Interviewer: What is the target, and where does the binder sit?

Designer: It is TssJ, a type VI secretion system lipoprotein from Caballeronia. The site is mostly beta strands, and a 63-residue minibinder pairs its fourth strand with one of them. All structures and outcomes here are computed rather than measured.

Interviewer: The target sequence is: MMSKPNQMACAVLLILGLSGCGLWQATSDGATSAYQAMTDWRVKAVDVDMRARADLNPDASGHPHPVAVRVYQLKDRARFDSASFNELLHHDRSVLGRDLQASVSAVVNPGASASVSQPMQKETAFIAIAAFYRNADQAGGWKQVIAARKLPDDAPVKLTLADSKLDMESKAKAGKK

The starting binder is: MKEYVYKGSPPVRAYKDGNRISFYIKYDGETEPIIIRKKFPSPVSDDEFERELEKLIFLLERQ

Predicted structure:
């Protein structure tokens, strides 16, 4: 058995291909190979691209900071629209309740980019996005919503994050082909 | 390109390549993974990559 402690070869390598060791083999049919087979099934995805400017999320001294962004899939937007910053930050699952179909969180750094791709849930009617800035204004520039039927078919929803604002480049299908 | 594998629930495969990080998150019963990609202004060190993976796992466990 050559399982020497050179951990870069990964403890995830299959050992025997038996049912017990099949958990390790799950990595070989995990994200990479199963991903390719499953994209041929045309599962609709929620794709969001986020680009942060260098002046992202400044503190009182003007020093930029990372921002946590949550992408929600919702049956209905009303509870999200009514939710305060603190309610979403601290209690999003209970506040959104039965509207919440899925969520994913990502942290975006100043001057950096992030993208998320997640499978669209069956009952999703809206995609809602919240950016948890240090100094979120009351006008709601920290959150955005788009109807799922208006998502671009072949392109992500594009967001620019700057200062304390979340700007959505396209709220409607731009290229209906 | 450097790969890390988290064998928790959900399992995650994480990749670092220069200034880019990718996470592939596969929940049981889902047909496609959740994919998170990040691009940084500078190349990402191994230590930074490990911290990014730890942050992701912490967020996933909150859910």
């Amino acid at each position: 058995m050559m399982s020497k402690p050179n951990q870069m070869a990964c403890a995830v390598l299959l050992i025997l291909g038996l049912s017990g060791c099949g958990l390790w083999q799950a990595t070989s049919d995990g994200a990479t190979s199963a991903y390719q087979a499953m994209t041929d099934w045309r599962v609709k995805a929620v794709d969001v691209d986020m680009r942060a400017r260098a002046d992202l999320n400044p503190d009182a001294s003007g020093h930029p900071h990372p921002v946590a962004v949550r992408v929600y899939q919702l049956k209905d937007r009303a509870r999200f629209d009514s939710a305060s910053f603190n309610e979403l930050l601290h209690h999003d699952r209970s506040v959104l309740g039965r509207d919440l179909q899925a969520s994913v969180s990502a942290v975006v750094n100043p001057g950096a980019s992030a993208s998320v791709s997640q499978p669209m849930q069956k009952e999703t009617a809206f995609i809602a996005i919240a950016a948890f800035y240090r100094n979120a204004d009351q006008a709601g520039g920290w959150k955005q919503v788009i109807a799922a039927r208006k998502l671009p078919d072949d392109a992500p929803v594009k967001l620019t994050l700057a200062d304390s604002k979340l700007d959505m480049e396209s709220k409607a299908k731009a290229g209906k082909k | 390109m450097k790969e890390y594998v988290y064998k928790g629930s959900p399992p995650v495969r994480a990749y670092k390549d220069g200034n880019r990080i990718s996470f592939y998150i596969k929940y049981d019963g889902e047909t496609e993974p959740i994919i998170i990609r990040k691009k940084f202004p500078s190349p990402v060190s191994d230590d930074e990559f490990e911290r990014e993976l730890e942050k992701l796992i912490f967020l996933l466990e909150r859910q």

Mutations are in the binder, and each mutant is made from and compared with the best design so far, the reference. What is the verdict on p.Glu30Phe + p.Lys55Met?

Designer: Beneficial, by prediction, so this becomes the reference. In a binder loop, Glu30 only grazes the target's Pro119 and Gln121, whereas Phe30 rests against Gln121. On the binder helix, Lys55 has no lasting contact, and Met55 brushes target Val107. The pose shifts too. Trading charges for nonpolar surface may help, but neither mutation can take the credit alone.

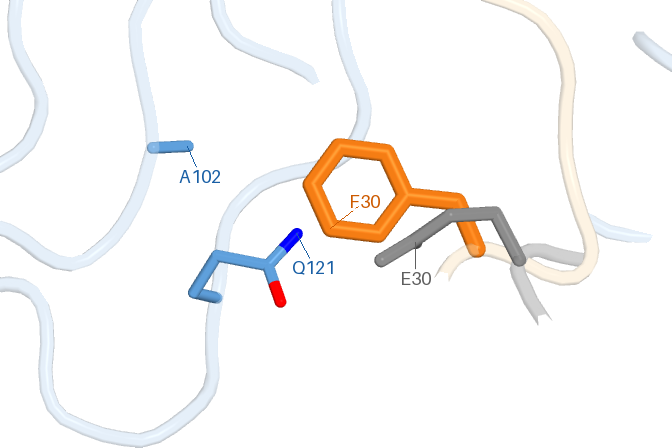
Close-up of p.Glu30Phe, with the old side chain gray, the new one orange, and target Ala102 and Gln121 blue. Dashes in these pictures mark polar contacts in a single prediction; the text goes by what most predictions agree on, which may be fewer bonds.

Interviewer: Would p.Leu56Gln make the binder engage the target any differently?

Designer: Yes, it is predicted to bind far more strongly, and it becomes the reference. On the binder helix, Leu56 hardly reaches target Ser105, while Gln56 hydrogen bonds to that residue's backbone. An amide can satisfy an exposed backbone group as leucine cannot, which probably explains the gain. As the pose adjusts, binder Phe30 replaces Glu32 against target Pro119, and binder Leu59 meets target Ala106.

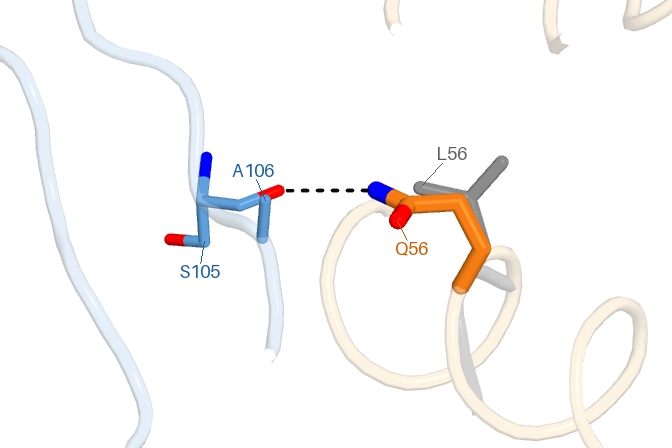
Close-up of p.Leu56Gln with target Ser105 and Ala106.

Interviewer: Would p.Glu3Met + p.Ile36Gln be preferred over the reference?

Designer: No, the reference is predicted to bind far better. The mutant cannot be placed reliably, so its contacts are unknown. In the reference, binder Glu3 on the first strand has no stable target partner, but Ile36 on the fourth lies against the target's Val104 and Ala106. Putting a polar group on that nonpolar patch is the likelier problem.

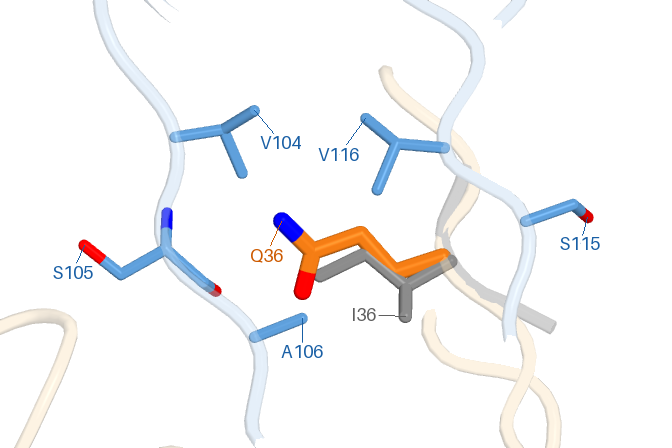
The p.Ile36Gln mutation laid onto the reference pose, with target Val104, Ala106 and Val116.

Interviewer: How does p.Lys7Asp + p.Ile36Val + p.Arg37Asp fare?

Designer: It fares worse in the predictions. The binder's smaller Val36 only skims the patch that isoleucine covers, and its Phe40 leaves target Asn109 as the pose moves. Binder Asp37 keeps the backbone bond to target Ser115, and loop position 7 has no steady contact either way. Looser packing is a plausible cause, though the added negative charges could contribute.

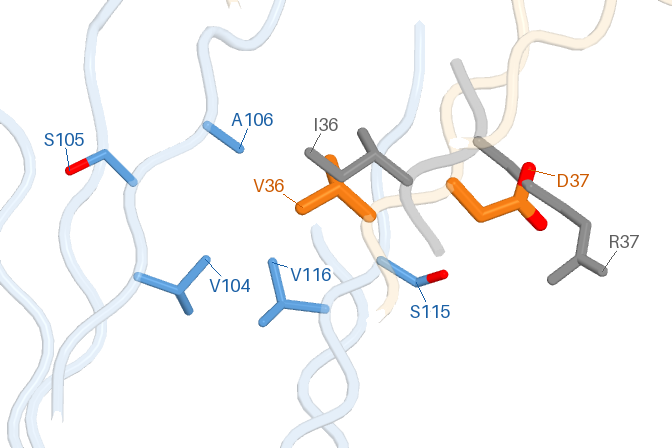
Close-up of p.Ile36Val + p.Arg37Asp with target Val104, Ala106 and Ser115.

Interviewer: Tighter or looser binding after p.Tyr27Phe?

Designer: Neither, really, as modelled, so the reference stays. This binder loop residue holds no steady contact with or without its hydroxyl. A shifted pose brings binder Met55 onto target Val107 and gives binder Gln63 a backbone hydrogen bond to target Arg93, without evident benefit.

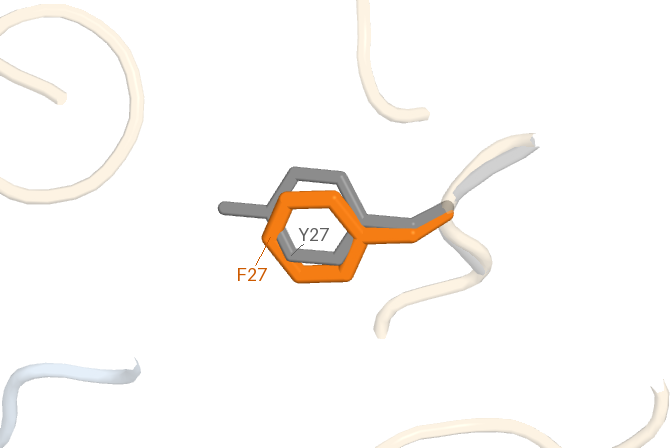
Close-up of p.Tyr27Phe, with no target residue near enough to draw.

Interviewer: Does p.Phe40Asn + p.Glu54Phe help or hurt?

Designer: It hurts predicted binding greatly, and no dependable pose emerges. In the reference, binder Phe40, in the loop after the pairing strand, leans on target Asn109, while Glu54 on the binder helix has no regular partner. Losing the ring may remove a support, but a new hydrophobic group on the helix could also be responsible.

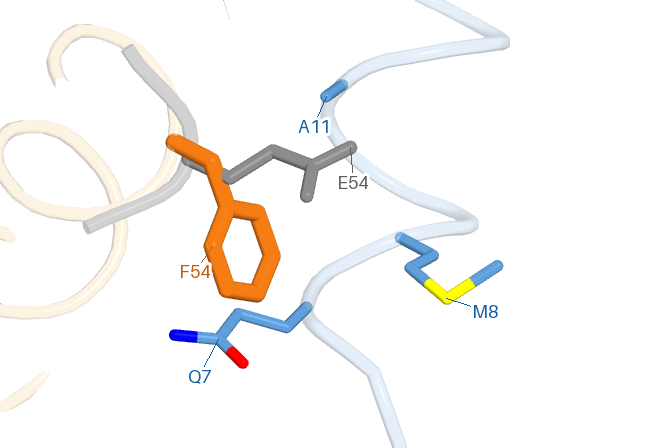
The p.Glu54Phe mutation laid onto the reference pose, with target Gln7, Met8 and Ala11.

Interviewer: Your verdict on p.Tyr6Phe + p.Arg62Lys?

Designer: Neutral, by prediction, and neither is kept. Binder position 6 is in the first strand and 62 in the helix, and neither steadily engages the target in the reference or the mutant. The pose moves and binder Met55 settles on target Val107, but these conservative swaps seem to matter little.

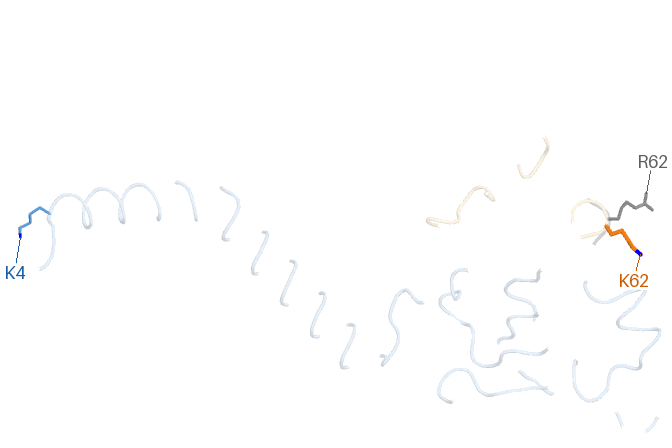
Close-up of p.Arg62Lys with target Lys4.

Interviewer: Would p.Arg37Lys change how strongly the binder holds?

Designer: No, essentially no change is predicted, so the reference stands. Binder residue 37 pairs with target Ser115 through its backbone, which either side chain allows. In the shifted pose, binder Met55 meets target Val107 and binder Gln63 bonds to the backbone of target Ser103, while binder Phe30 loses target Gln121.

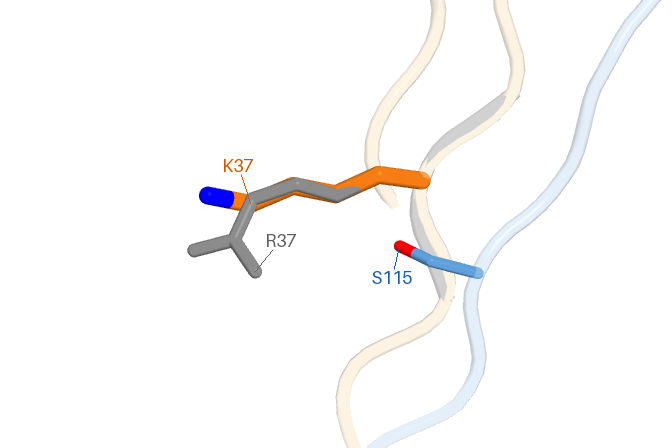
Close-up of p.Arg37Lys with target Ser115.

Interviewer: Would p.Lys26Tyr + p.Glu54Lys be preferred for engaging the target?

Designer: Yes, it is expected to bind better, and both mutations carry forward. The pose shifts, but neither binder loop position 26 nor helix position 54 has a persistent target contact before or after. The contacts do not explain this gain.

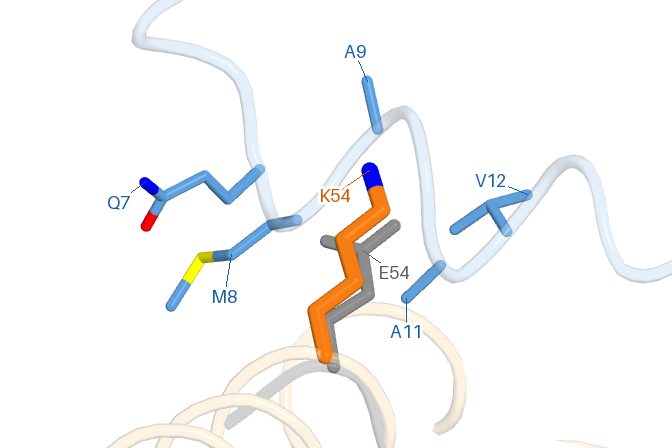
Close-up of p.Glu54Lys with target Gln7, Met8 and Ala11.

Interviewer: Briefly, how does p.Lys2Ile + p.Phe40Tyr + p.Ile57Ser compare with the reference?

Designer: It fares worse, as computed. Binder Tyr40 only brushes target Asn109 and Ala112, losing phenylalanine's packing on Asn109, and binder position 2 stays uninvolved. The pose changes: on the binder helix, Ser57 meets target Trp24 where Ile57 has no steady partner, and the binder's first strand picks up target Trp24, Gln25 and Thr27. Extra contacts evidently need not mean a better design.

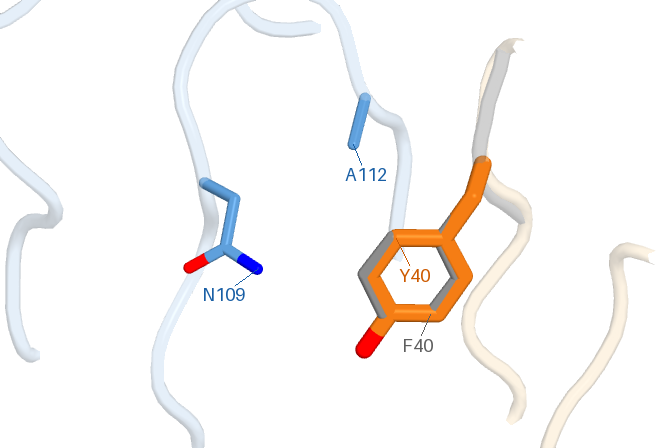
Close-up of p.Phe40Tyr with target Asn109 and Ala112.

Interviewer: Tighter or looser after p.Asp28Glu + p.Asp47Glu?

Designer: Neither, by prediction, so they are left behind. Both keep their charge while growing by one carbon. Although the pose shifts, neither the binder's loop position 28 nor its helix position 47 holds on to the target in either form.

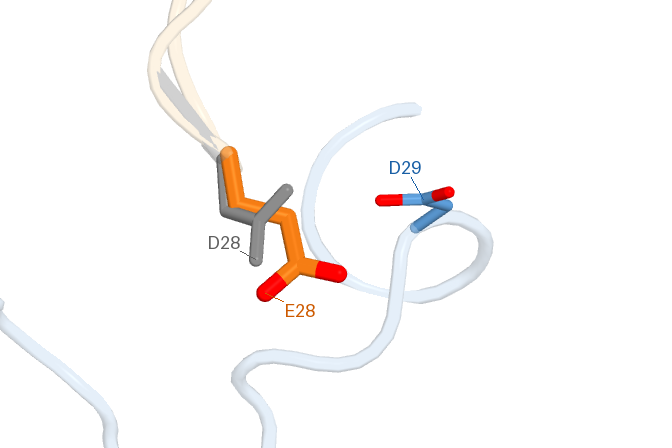
Close-up of p.Asp28Glu with target Asp29.

Interviewer: Does p.Tyr4Trp + p.Arg13Pro + p.Phe40Tyr help or hurt?

Designer: It hurts badly in the predictions. Binder Tyr40 retains the packing on target Asn109 here, but the pose moves and binder Phe30 loses target Pro119 and Gln121. Binder positions 4 and 13 lack steady target contacts before and after. Proline has no backbone NH and may disturb the binder's second strand, though its effect is not isolated.

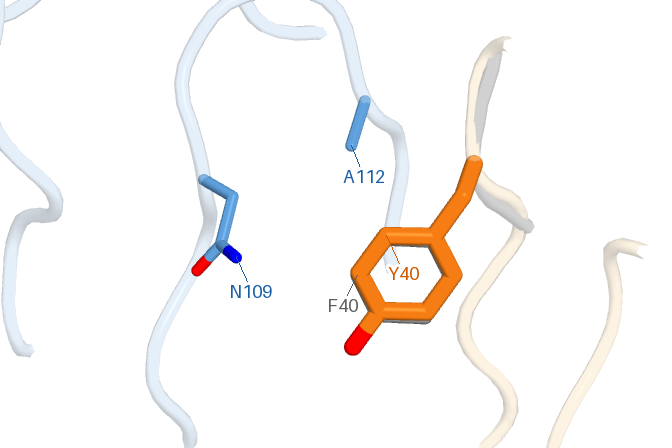
Close-up of p.Phe40Tyr with target Asn109 and Ala112.

Interviewer: What is the verdict on p.Ile34Ser + p.Arg37Lys + p.Leu59Ala?

Designer: Beneficial, as modelled, and this is the new reference. On the binder's pairing strand, Ile34 lies against target Val104 and Gln118; Ser34 stays against Gln118 and adds a hydrogen bond to it. Binder Lys37 keeps its backbone pairing. On the binder helix, Leu59 presses on target Ser105 and Ala106, whereas Ala59 just grazes Ser105 and Val107. Binder Phe30 gains target Ala102 and Gln118, and binder Lys38 gains target Ala114. Since p.Arg37Lys alone looks neutral, the new bond or the reduced bulk is the likelier cause.

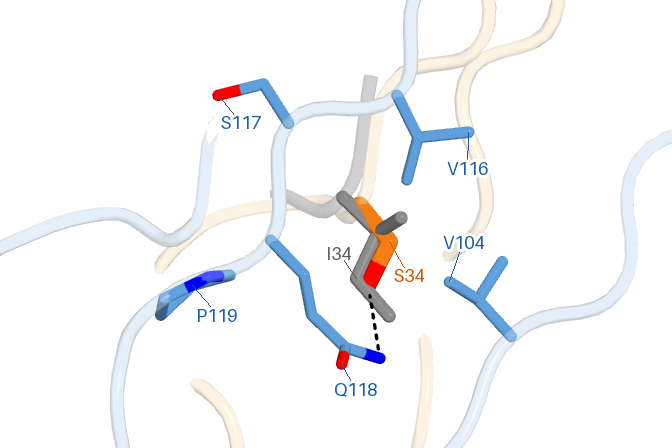
Close-up of p.Ile34Ser with target Val104 and Gln118.

Interviewer: Would p.Ile36Met + p.Lys39Asn + p.Gln56Phe bind any differently?

Designer: Yes, far more weakly by prediction, with no trustworthy pose. In the reference, binder Ile36 covers target Val104 and Ala106, binder Lys39 pairs with target Ser113, and binder Gln56 bonds to the backbone of target Ser105 and Val107. Phenylalanine cannot make those side-chain bonds, which may be a major cost, but any of the three could contribute.

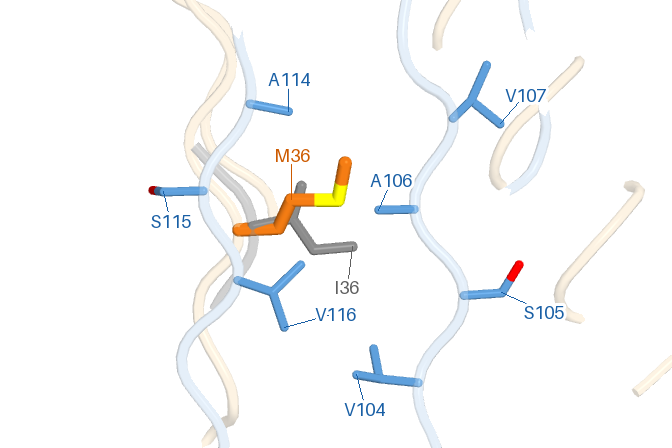
The p.Ile36Met mutation laid onto the reference pose, with target Val104, Ala106 and Val116.

Interviewer: Would p.Ile36Asn + p.Lys39Leu be preferred over the reference?

Designer: No, the reference is expected to bind better. Binder Asn36 trades nonpolar packing for a hydrogen bond to the backbone of target Ser105, and binder Leu39 loses the pairing with target Ser113. The binder's Phe30 and Phe40 also lose packing, although its Glu32 and Ser34 gain some. The new bond apparently cannot make up for a less well seated strand.

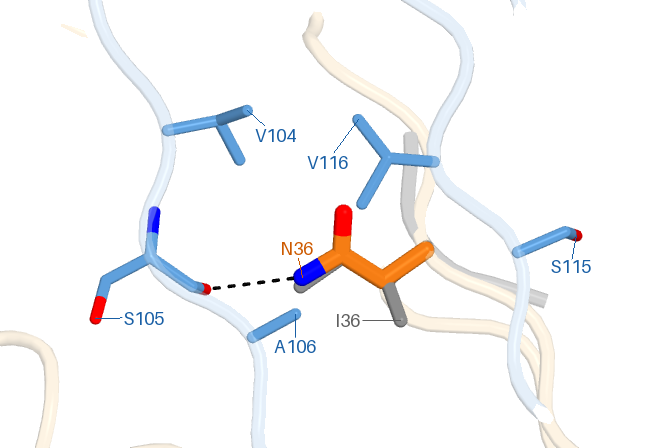
Close-up of p.Ile36Asn with target Val104, Ser105 and Ala106.

Interviewer: How does p.Met55Arg fare?

Designer: About equally in the predictions, so methionine stays. Both side chains reach from the binder helix to lie on target Pro66 and Val107, suggesting that arginine's long carbon stem can stand in for methionine. Binder Lys38 loses its contact with target Ala114 at no clear cost.

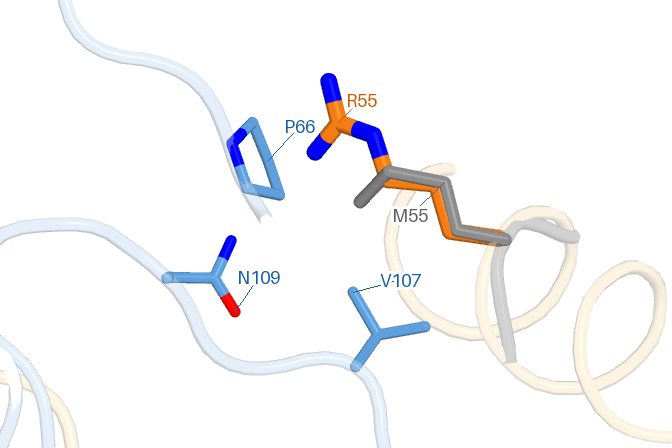
Close-up of p.Met55Arg with target Pro66, Val107 and Asn109.

Interviewer: Tighter or looser after p.Phe30Asn + p.Lys39Arg + p.Glu52Asp?

Designer: Neither, really, as computed, and the reference holds. Binder Asn30 replaces the ring's broad packing with a hydrogen bond to target Gln121. Binder Arg39 still pairs with target Ser113, and Asp52 on the binder helix keeps glutamate's bond to target Asn109. New contacts, including binder Phe40 against target Ala112, may offset the lost ring.

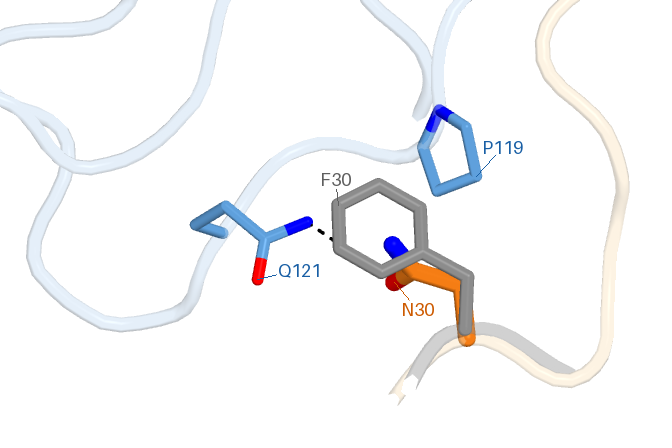
Close-up of p.Phe30Asn with target Pro119 and Gln121.

Interviewer: Does p.Ile35Lys + p.Arg62Leu help or hurt?

Designer: Neither, by prediction, so they are not adopted. Binder residue 35 bonds to target Ser117 through its backbone, which probably explains its tolerance. Binder residue 62 only skims the area around target Arg70 in either form. Contacts made by the binder's Tyr27 and Gln63 change without a net gain.

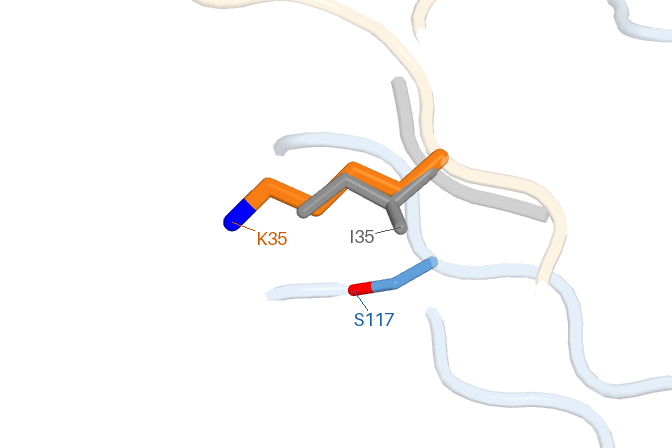
Close-up of p.Ile35Lys with target Ser117.

Interviewer: Your verdict on p.Tyr27Gln + p.Pro41His?

Designer: Neutral, as modelled, leaving the reference unchanged. Both binder loop positions turn glancing contacts into hydrogen bonds: Gln27 to target Gln118 and the backbone of target Ser103, and His41 to the backbone of target Gly111. However, binder Phe30 comes off target Gln118 and Pro119. That loss, or the cost of taking polar groups out of water, may cancel the benefit.

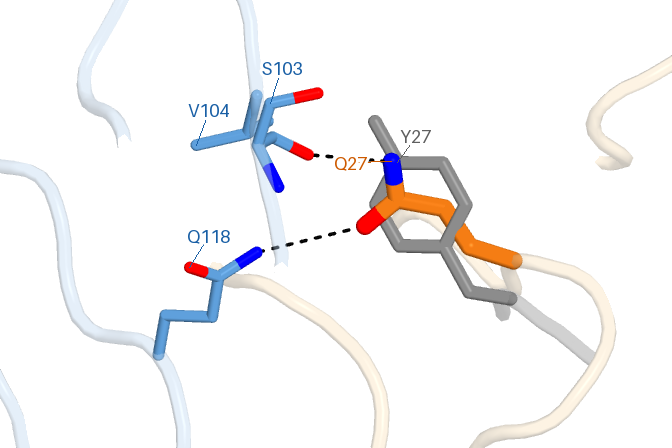
Close-up of p.Tyr27Gln with target Ser103, Val104 and Gln118.

Interviewer: Which design is best overall?

Designer: The one carrying p.Lys26Tyr + p.Glu30Phe + p.Ile34Ser + p.Arg37Lys + p.Glu54Lys + p.Lys55Met + p.Leu56Gln + p.Leu59Ala. It is predicted to bind far better than the start, with a confidently modelled interface.

Its sequence is: MKEYVYKGSPPVRAYKDGNRISFYIYYDGFTEPSIIKKKFPSPVSDDEFERELKMQIFALERQ

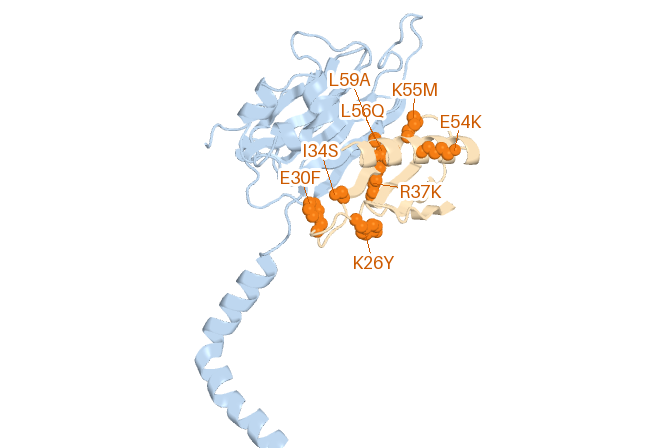
The final complex, with the target pale blue, the binder pale orange, and side chains that differ from the start as orange spheres.

Interviewer: What does this target want from a binder?

Designer: The predictions favor a strand whose positions 35, 37 and 39 pair with the backbone of target Ser117, Ser115 and Ser113. Those side chains have some freedom, and lysine suits all three. Between them, binder Ile36 covers target Val104 and Ala106, and binder Lys38 bonds to target Val107 and Asn109. Flanking them, the binder's small, polar Ser34 meets target Gln118, and its Phe40 rests on target Asn109.

On the binder helix, the clearest preference is glutamine at 56, bonding to the target backbone. Binder position 55 accepts a long side chain, methionine or arginine, over target Pro66 and Val107, and an acid at 52 reaches target Asn109. The binder's Leu60 and Gln63 add contacts around target Ser105. Its Phe30 packs near target Pro119, though a hydrogen-bonding residue there can be tolerated.

The predictions argue against replacing binder Ile36 or Phe40, putting a nonpolar residue at 56, or placing proline in a strand. Apart from the comparison of leucine and glutamine at 56, those warnings come from combined mutations, so the blame on each is an inference.